# Shaping a nanobody against lactoylglutathione lyase

Target, lactoylglutathione lyase from Enterobacterales: MRIAHIMLRVSNLTRSIKFYTEILNMDLLICKDFPNGKFTIAYVGYGGEFDGALIELTHNWEITEYEIGNGFGHIAIYTEDVFAICDKIILNGGNVVRMPGPKKYGETIIAFATDPDGYQIEFVEYKKTHSINRLNN

Starting nanobody (VHH): EVQLQASGGGLVQAGGSLRLSCAASRSIDSNYPSGWYRQAPGKQRELVASIVKDRFKKYPDSVKGRFAISRDNAENTVYLQMNSLKPEDTAVYYCNTRDEDLRLFWGQGTQVTVSS

A model of the two together, with the target as the first chain:
């Protein structure tokens, strides 16, 4: 069993697709209208179905705003350079709510940003070299 | 289930243009992505263009403004217009598409060589 996707309701689908695909460098895997239900879905993610869970972006056509509430935490994304992705988000008018830096009780670099609807995203530093060296040496 | 035929590669001088074609063996749902990738010797395959719904197009910074992806749904064909070609664009170019089951299909590569 594996997580296929996590769904987020978004108020502006074009804006959200741009954020996840152009700023976060995800692929857009589908964008499909369902006129009978008056909604559109898009799936974004990194690579194919074995490269991790996808994000479903769902836009209900008549809804312009959502209340996230206090129960949602965040989605975490590994990146090799947390500083670079935060710079890219800021350059593109996005919101970084915790600047890159080590965790309180560790050395792993993390940061937090929000997507266009306010969903929090944690960026977590991941260094390929450690994994490759462990497998090969 | 989907066979893709990439064509249009060749030898061109720097500053020149090429148009690549990717013909599919059957109709492809435009709600799903089609794209072009390239691989130079000793390098990883990289995205150069993708398209969904003839609306959502993505390009890396290295080709943005020089390359344009388009689709002809009547011909089941995806195109890559490559302008202002540079020697670093030299690579084997591959097209791909996803079907409604998100299965990924690749065409055979077409060689693009840009001479200085």
């Amino acid at each position: 069993m594996r997580i296929a996707h996590i769904m987020l309701r978004v108020s502006n689908l074009t804006r959200s697709i741009k954020f996840y695909t152009e700023i976060l460098n995800m692929d857009l895997l589908i964008c499909k209208d369902f006129p009978n239900g008056k909604f559109t879905i898009a799936y974004v993610g990194y690579g194919g179905e074995f490269d991790g869970a996808l994000i479903e972006l769902t836009h209900n056509w008549e809804i312009t705003e959502y209340e996230i509430g206090n129960g949602f935490g965040h989605i975490a994304i590994y990146t090799e350079d947390v500083f670079a992705i935060c710079d890219k988000i800021i350059l593109n008018g996005g919101n970084v709510v915790r600047m890159p830096g080590p965790k309180k009780y560790g050395e792993t670099i993390i940061a937090f940003a929000t997507d266009p609807d306010g969903y929090q995203i944690e960026f977590v530093e991941y260094k390929k070299t450690h994994s490759i060296n462990r497998l090969n040496n | 289930e989907v066979q893709l035929q990439a064509s249009g590669g060749g030898l061109v001088q720097a500053g020149g243009s090429l148009r690549l074609s990717c013909a599919a063996s059957r109709s492809i749902d435009s709600n799903y992505p089609s794209g072009w990738y390239r691989q130079a010797p000793g390098k990883q395959r990289e995205l150069v263009a993708s398209i969904v719904k003839d609306r959502f197009k993505k390009y890396p910074d290295s080709v943005k403004g020089r390359f344009a992806i388009s689709r002809d749904n009547a011909e089941n064909t995806v195109y890559l217009q490559m302008n202002s070609l540079k020697p670093e664009d030299t690579a084997v170019y591959y097209c791909n598409t996803r079907d409604e089951d998100l299965r990924l299909f690749w065409g055979q590569g077409t060689q693009v060589t840009v001479s200085s």

The site centres on the target's strand from Asp27 to Phe34, where hydrophobic residues lie between charged ones, with the helix residues Thr14 and Ile17 alongside. Residues are numbered sequentially along each chain, not by an antibody scheme.

All structures and outcomes here come from computational prediction, and none is measured. Each design is made from, and compared with, the baseline, meaning the best design so far. Substitutions are always in the nanobody.

## Design 1

Problem: The nanobody's Asn31 lies against target Cys31 and Lys32, and its Arg98 against Leu29. Its Lys58 pairs with Asp27 and hydrogen-bonds to Thr21, Asn25 and Met26. What does N31F+K58Q+R98K do?

Solution: The design ranks lower. Phe31 keeps the old contacts, Gln58 bonds to target backbone but forms no salt bridge, and Lys98 leaves Leu29. Either loss could contribute.

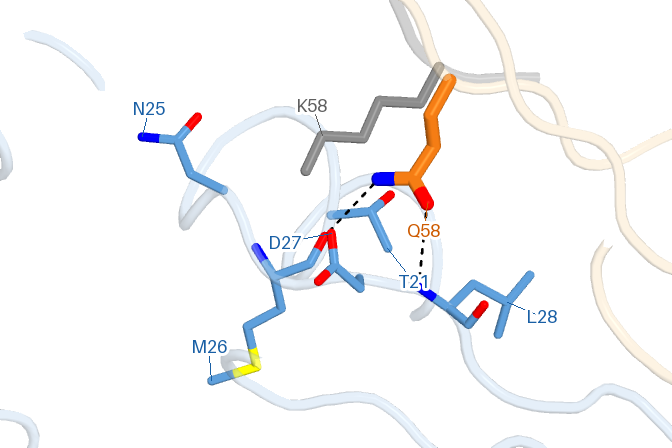
K58Q near target Thr21, Asn25, Met26, Asp27 and Leu28, with the old side chain gray, the new one orange and target residues blue. Here and below, any dashes link polar atoms that lie close in one sampled model; the text goes by what most predictions agree on, which may be fewer bonds.

## Design 2

Problem: Binder Asn31 bonds backbone to backbone with target Cys31, while binder Phe56 rests against Thr14, Ile17, Leu28 and Cys31. How does N31L+F56N fare?

Solution: Predicted binding is much weaker, and the nanobody has no reliable placement. A small polar asparagine is probably a poor cover for that largely hydrophobic patch.

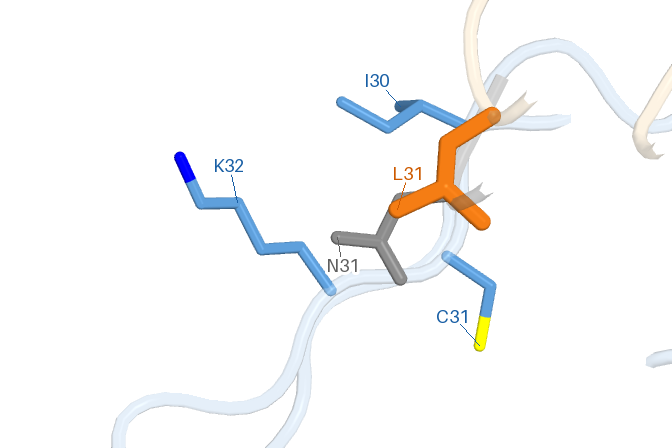
N31L beside target Ile30, Cys31 and Lys32.

## Design 3

Problem: Y32N+K58Y+R98Y replaces the binder residues meeting target Ile30, Asp27 and Leu29, respectively. What follows?

Solution: The modelled interaction gets far weaker, leaving the docking uncertain. Removing the ring beside Ile30 may hurt, but its effect cannot be separated from those of the new tyrosines.

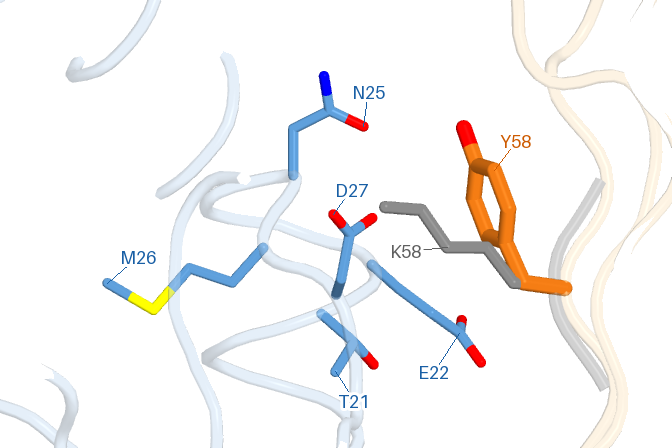
K58Y overlaid on the baseline pose, near target Thr21, Asn25 and Asp27.

## Design 4

Problem: Binder Phe56 covers the target's Ile17 and Leu28 patch, Arg98 touches Leu29, and Leu102 only grazes it. What comes of F56W+R98E+L102Y?

Solution: It ranks far lower, with no dependable pose. Glu98 may be unwelcome near the target's hydrophobic Leu29 and acidic Asp27, though no contacts are available to test this.

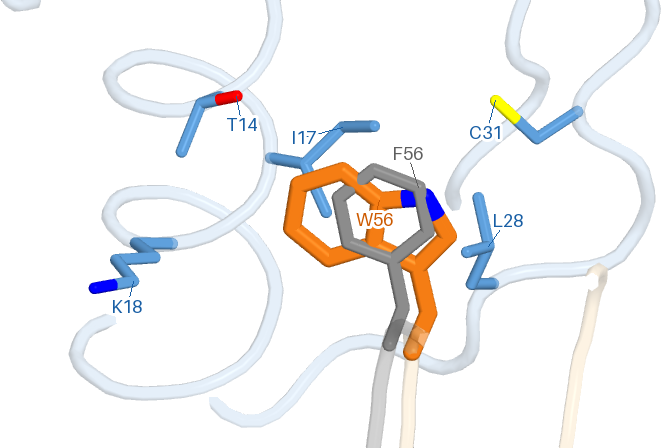
F56W near target Thr14, Ile17, Lys18 and Leu28.

## Design 5

Problem: The nanobody's Lys53 touches target Cys31 and forms a salt bridge with Asp33, while its Arg98 meets Leu29. How does K53F+R98T compare?

Solution: The pair is predicted to diminish binding, and the placement becomes unclear. Phenylalanine cannot pair with Asp33, which is one plausible cost.

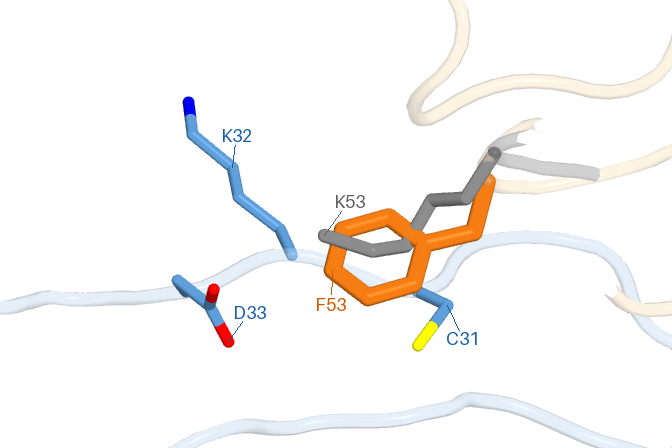
K53F beside target Cys31, Lys32 and Asp33.

## Design 6

Problem: Binder Tyr32 leans on target Ile30, while Lys57 and Leu102 just brush Glu22 and Leu29. What is the effect of Y32D+K57R+L102V?

Solution: This design is predicted to bind much more weakly and finds no settled position. The likeliest cause is the charged aspartate replacing a ring beside hydrophobic Ile30.

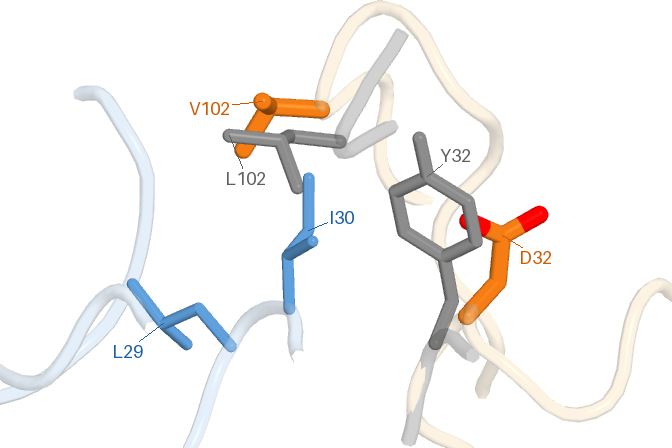
L102V and Y32D near target Leu29 and Ile30.

## Design 7

Problem: Binder Asn31 and Phe56 both touch target Cys31, Phe56 also reaches Thr14, and Lys53 pairs with Asp33. Where does N31S+K53R+F56I rank?

Solution: It ranks lower. Arg53 preserves the salt bridge and Ser31 the backbone bond, but Ser31 no longer nestles against Cys31 and Ile56 misses Thr14. Thinner coverage of the hydrophobic patch may be responsible.

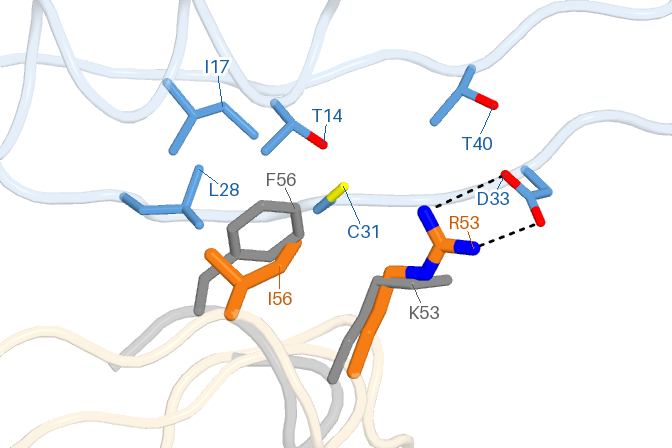
F56I and K53R near target Thr14, Ile17, Leu28, Cys31 and Asp33.

## Design 8

Problem: Binder Asn31 lies against target Cys31 and Lys32, whereas Asp99 and Leu104 have no lasting contact. What does N31G+D99T+L104W do?

Solution: Predicted binding is stronger, and this becomes the baseline. Gly31 keeps the backbone bond, while Thr99 and Trp104 make no stable contact. Elsewhere, binder Asp29 gains a salt bridge with Lys32, and Arg98 bonds to Glu49 and the Leu29 backbone, although Lys58 lets go of Thr21. The benefit seems indirect, perhaps from loops settling differently.

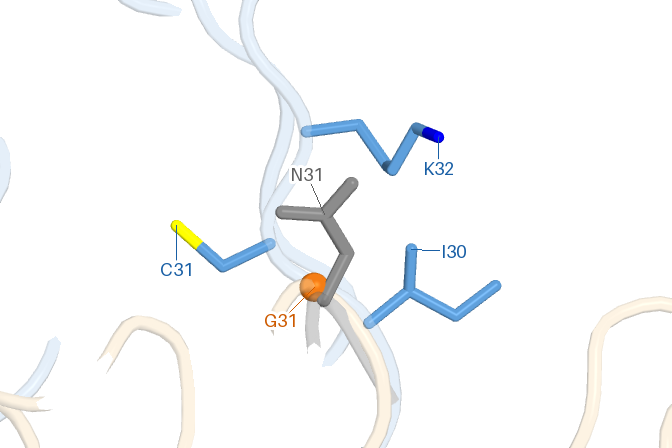
N31G beside target Ile30, Cys31 and Lys32.

## Design 9

Problem: The binder's Asp29 now pairs with target Lys32, Gly31 bonds to Cys31, and Arg98 holds Leu29 and Glu49. How does D29G+G31R+R98W fare?

Solution: The modelled interaction gets much weaker, with no trustworthy pose. The charged partners of Lys32 and Glu49 are gone, and Arg31 may repel Lys32.

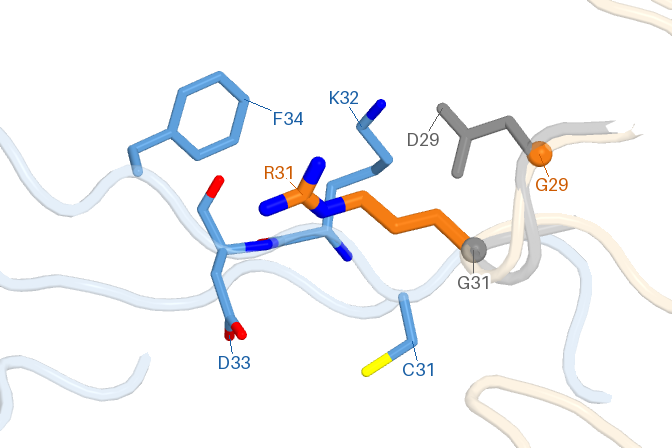
G31R and D29G overlaid on the baseline pose, near target Cys31, Lys32 and Asp33.

## Design 10

Problem: D29N+Y32S alters the nanobody's partners for target Lys32 and Ile30. What happens?

Solution: The design ranks far lower and cannot be placed reliably. Asparagine lacks the charge for a salt bridge and serine offers Ile30 little surface, so both may contribute.

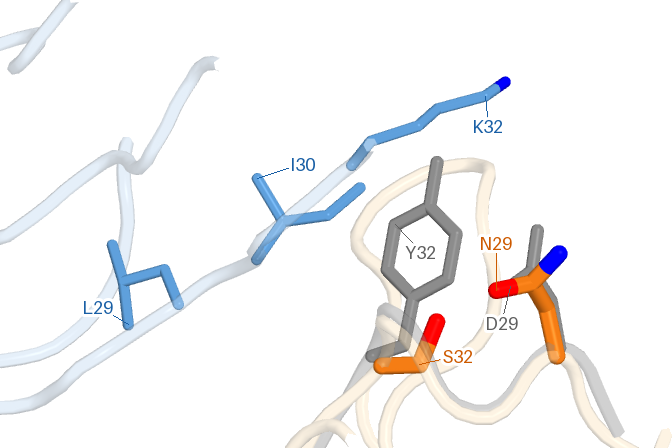
Y32S and D29N near target Leu29, Ile30 and Lys32.

## Design 11

Problem: Binder Pro33 sits on target Leu29, Arg55 skims Thr14, and Lys58 bonds to Asn25, Met26 and Asp27. What comes of P33R+R55E+K58N?

Solution: It is predicted to bind more tightly and becomes the baseline. Arg33 pairs with Asp27 and bonds backbone to backbone with Leu29, plausibly because it has the amide hydrogen that proline lacks. Binder Val52 gains Ile30 and Cys31. Glu55 and Asn58 hold no steady contacts and Arg98 loses its bonds to Leu29 and Glu49, so these appear dispensable here.

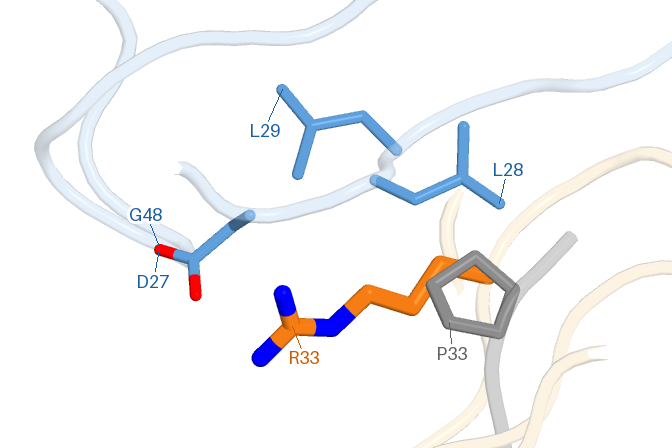
P33R near target Asp27, Leu28, Leu29 and Gly48.

## Design 12

Problem: The nanobody's Arg98 now forms a salt bridge with target Asp51, and its Glu100 has no regular partner. How does R98V+E100M compare?

Solution: The pair is predicted to boost binding and is carried forward. The pose shifts, setting Val98 against Leu29, Met100 against Ile30 and Phe34, and binder Leu102 against Tyr43 and Leu54. Arg33 trades Asp27 for the Leu28 backbone. Burying hydrophobic surface with CDR3 seems to outweigh the lost salt bridges.

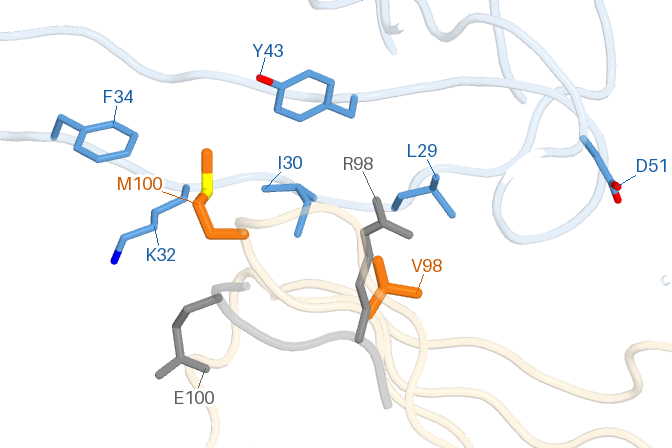
E100M and R98V near target Leu29, Ile30, Phe34, Tyr43 and Asp51.

## Design 13

Problem: Binder Gly31 bonds to target Cys31, Val52 touches Leu28 and Cys31, and Val98 meets Leu29. What does G31R+V52I+V98Q do?

Solution: Predicted binding is far weaker, and the pose is unresolved. Arg31 may repel Lys32, Ile52 may crowd the strand, or polar Gln98 may suit Leu29 poorly.

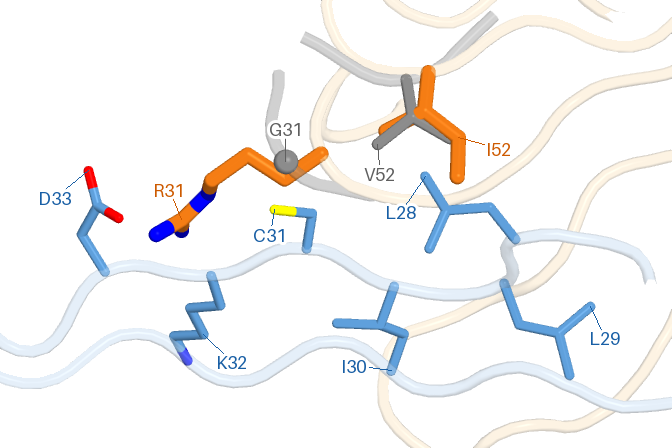
V52I and G31R along the target strand from Leu28 to Asp33.

## Design 14

Problem: Binder Arg33 bonds to the backbones of target Leu28 and Leu29, and Thr99 grazes Ile30. Trp104 by now lies against Leu29, Gly48 and Glu49, its backbone bonding to Glu49. What follows from R33L+T99V+W104A?

Solution: The design ranks much lower. Leu33 retains Leu29 but loses the Leu28 bond, Val99 still grazes Ile30, and Ala104 merely brushes Phe50. Losing the broad indole surface is probably costly.

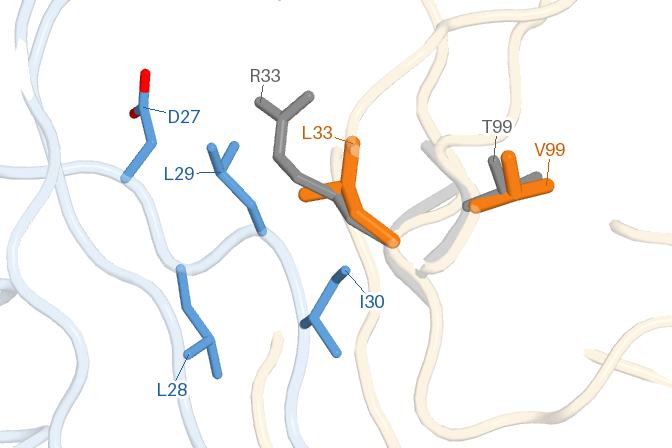
R33L and T99V near target Asp27, Leu28, Leu29 and Ile30.

## Design 15

Problem: The nanobody's Phe56 covers target Ile17 and Leu28, while its Thr99 is at the fringe of Ile30. Where does F56W+T99V rank?

Solution: It ranks about level, and the baseline stays. Trp56 additionally reaches Thr14 and Lys18, while Arg33 loses its Leu28 bond. Both substitutions appear tolerable, which points to the accompanying changes as the trouble in designs 4 and 14.

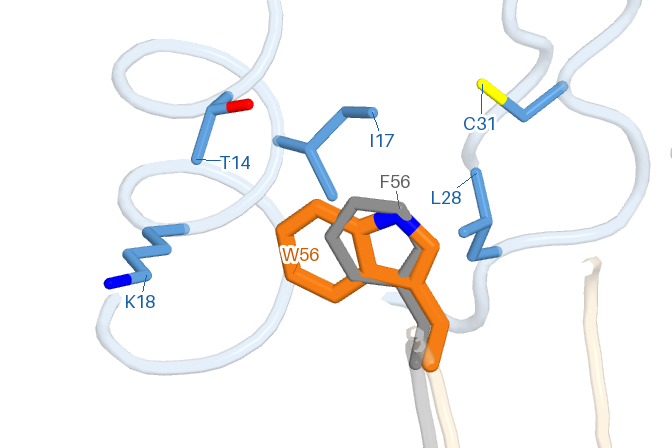
F56W near target Thr14, Ile17, Lys18 and Leu28.

## Design 16

Problem: Binder Arg33 and Trp104 both meet target Leu29, and Thr99 lightly touches Ile30. R33P+T99D+W104L restores their starting residues. What is the effect?

Solution: The modelled interaction gets far weaker. The pose moves toward target Phe50, Asp99 and Leu104 make no lasting contact, and Met100 leaves Ile30 and Phe34. The hydrophobic fit of CDR3 apparently depends on support from the replaced residues.

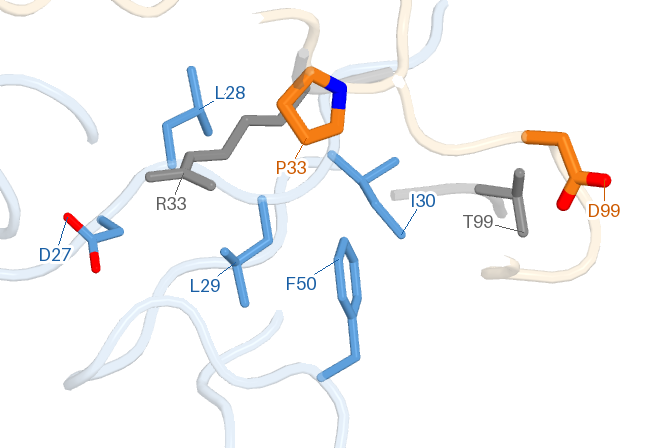
R33P and T99D near target Leu29, Ile30 and Phe50.

## Design 17

Problem: R33P+R103E+W104L changes the binder's Arg33 and Trp104 beside target Leu29, plus Arg103, which skims Glu49. How does it fare?

Solution: It is predicted to bind much more weakly. Pro33 touches Leu29 without the backbone bond, Glu103 and Leu104 stay unengaged, and Met100 again loses its partners as the pose shifts. The resemblance to design 16 implicates the shared substitutions, without separating them.

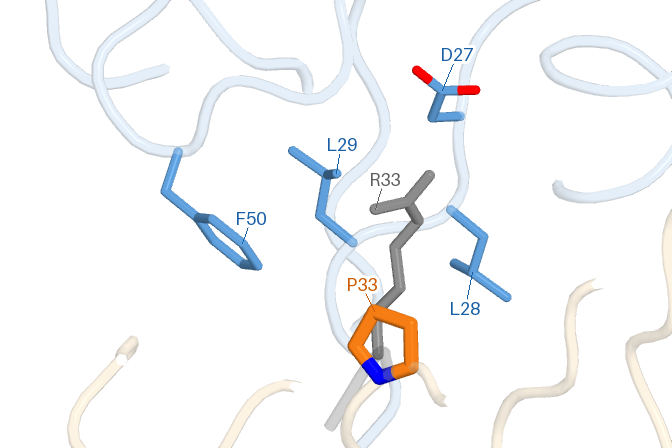
R33P near target Asp27, Leu28, Leu29 and Phe50.

## Design 18

Problem: Binder Tyr32 rests on target Ile30, Arg33 bonds to Leu28 and Leu29, and Leu102 meets Tyr43 and Leu54. What does Y32R+R33I+L102A do?

Solution: These substitutions are predicted to diminish binding sharply. Ile33 keeps Leu29 but not Leu28, Arg32 and Ala102 make only glancing contacts, and Met100 slips from Ile30 and Phe34 to Lys32. Hydrophobic coverage around Ile30 seems to unravel.

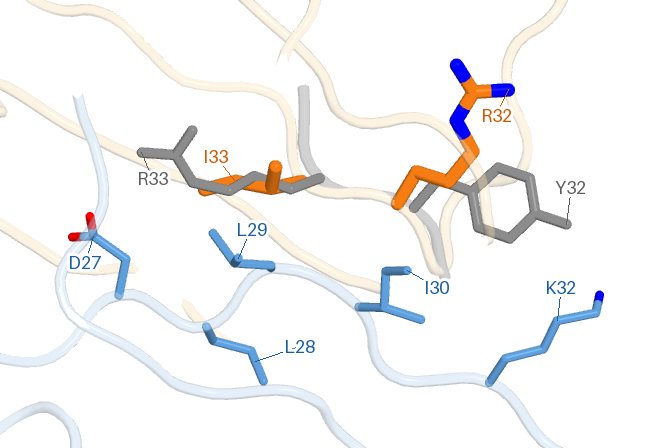
R33I and Y32R along the target strand from Asp27 to Lys32.

## The resulting nanobody

Design 12 is the best overall, ranking far higher than the start, with a confidently predicted interface. It carries N31G+P33R+R55E+K58N+R98V+D99T+E100M+L104W.

Final sequence: EVQLQASGGGLVQAGGSLRLSCAASRSIDSGYRSGWYRQAPGKQRELVASIVKDEFKNYPDSVKGRFAISRDNAENTVYLQMNSLKPEDTAVYYCNTVTMDLRWFWGQGTQVTVSS

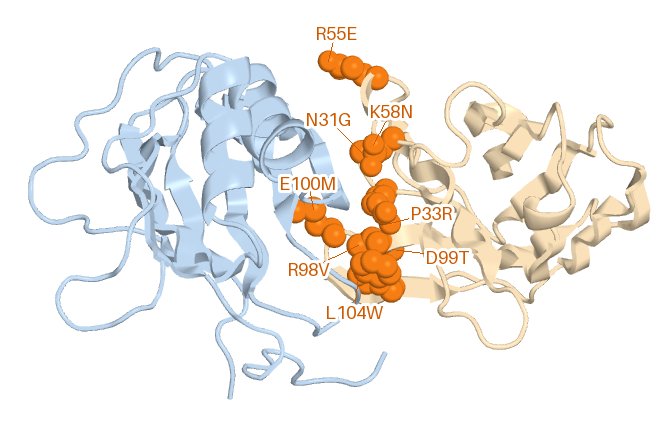
The final complex, with the target pale blue, the binder pale orange and side chains that differ from the start as orange spheres.

## What this target wants

The predictions favor a binder that hydrogen-bonds to the target strand's backbone and covers its hydrophobic side chains. Binder Gly31 and Arg33 pair with the backbones of target Cys31 and Leu29, and Arg33 also reaches that of Leu28. Binder Tyr32 covers Ile30, Val52 meets Leu28 and Cys31, and an aromatic residue at 56, phenylalanine or tryptophan, suits Ile17 and Leu28.

In CDR3, the favored side chains are hydrophobic: Val98 for target Leu29, Met100 for Ile30 and Phe34, Leu102 for Tyr43 and Leu54, and the large Trp104 for Leu29, Gly48 and Glu49. Charge fits at the edge, with an acid at binder position 29 for Lys32 and a base at 53 for Asp33.

The predictions argue against replacing Tyr32 with a small or charged residue, putting arginine at 31, exchanging Arg33 for proline or an aliphatic residue, and shrinking the side chains at 56, 102 or 104. Because substitutions always come in groups, each of these preferences remains an inference.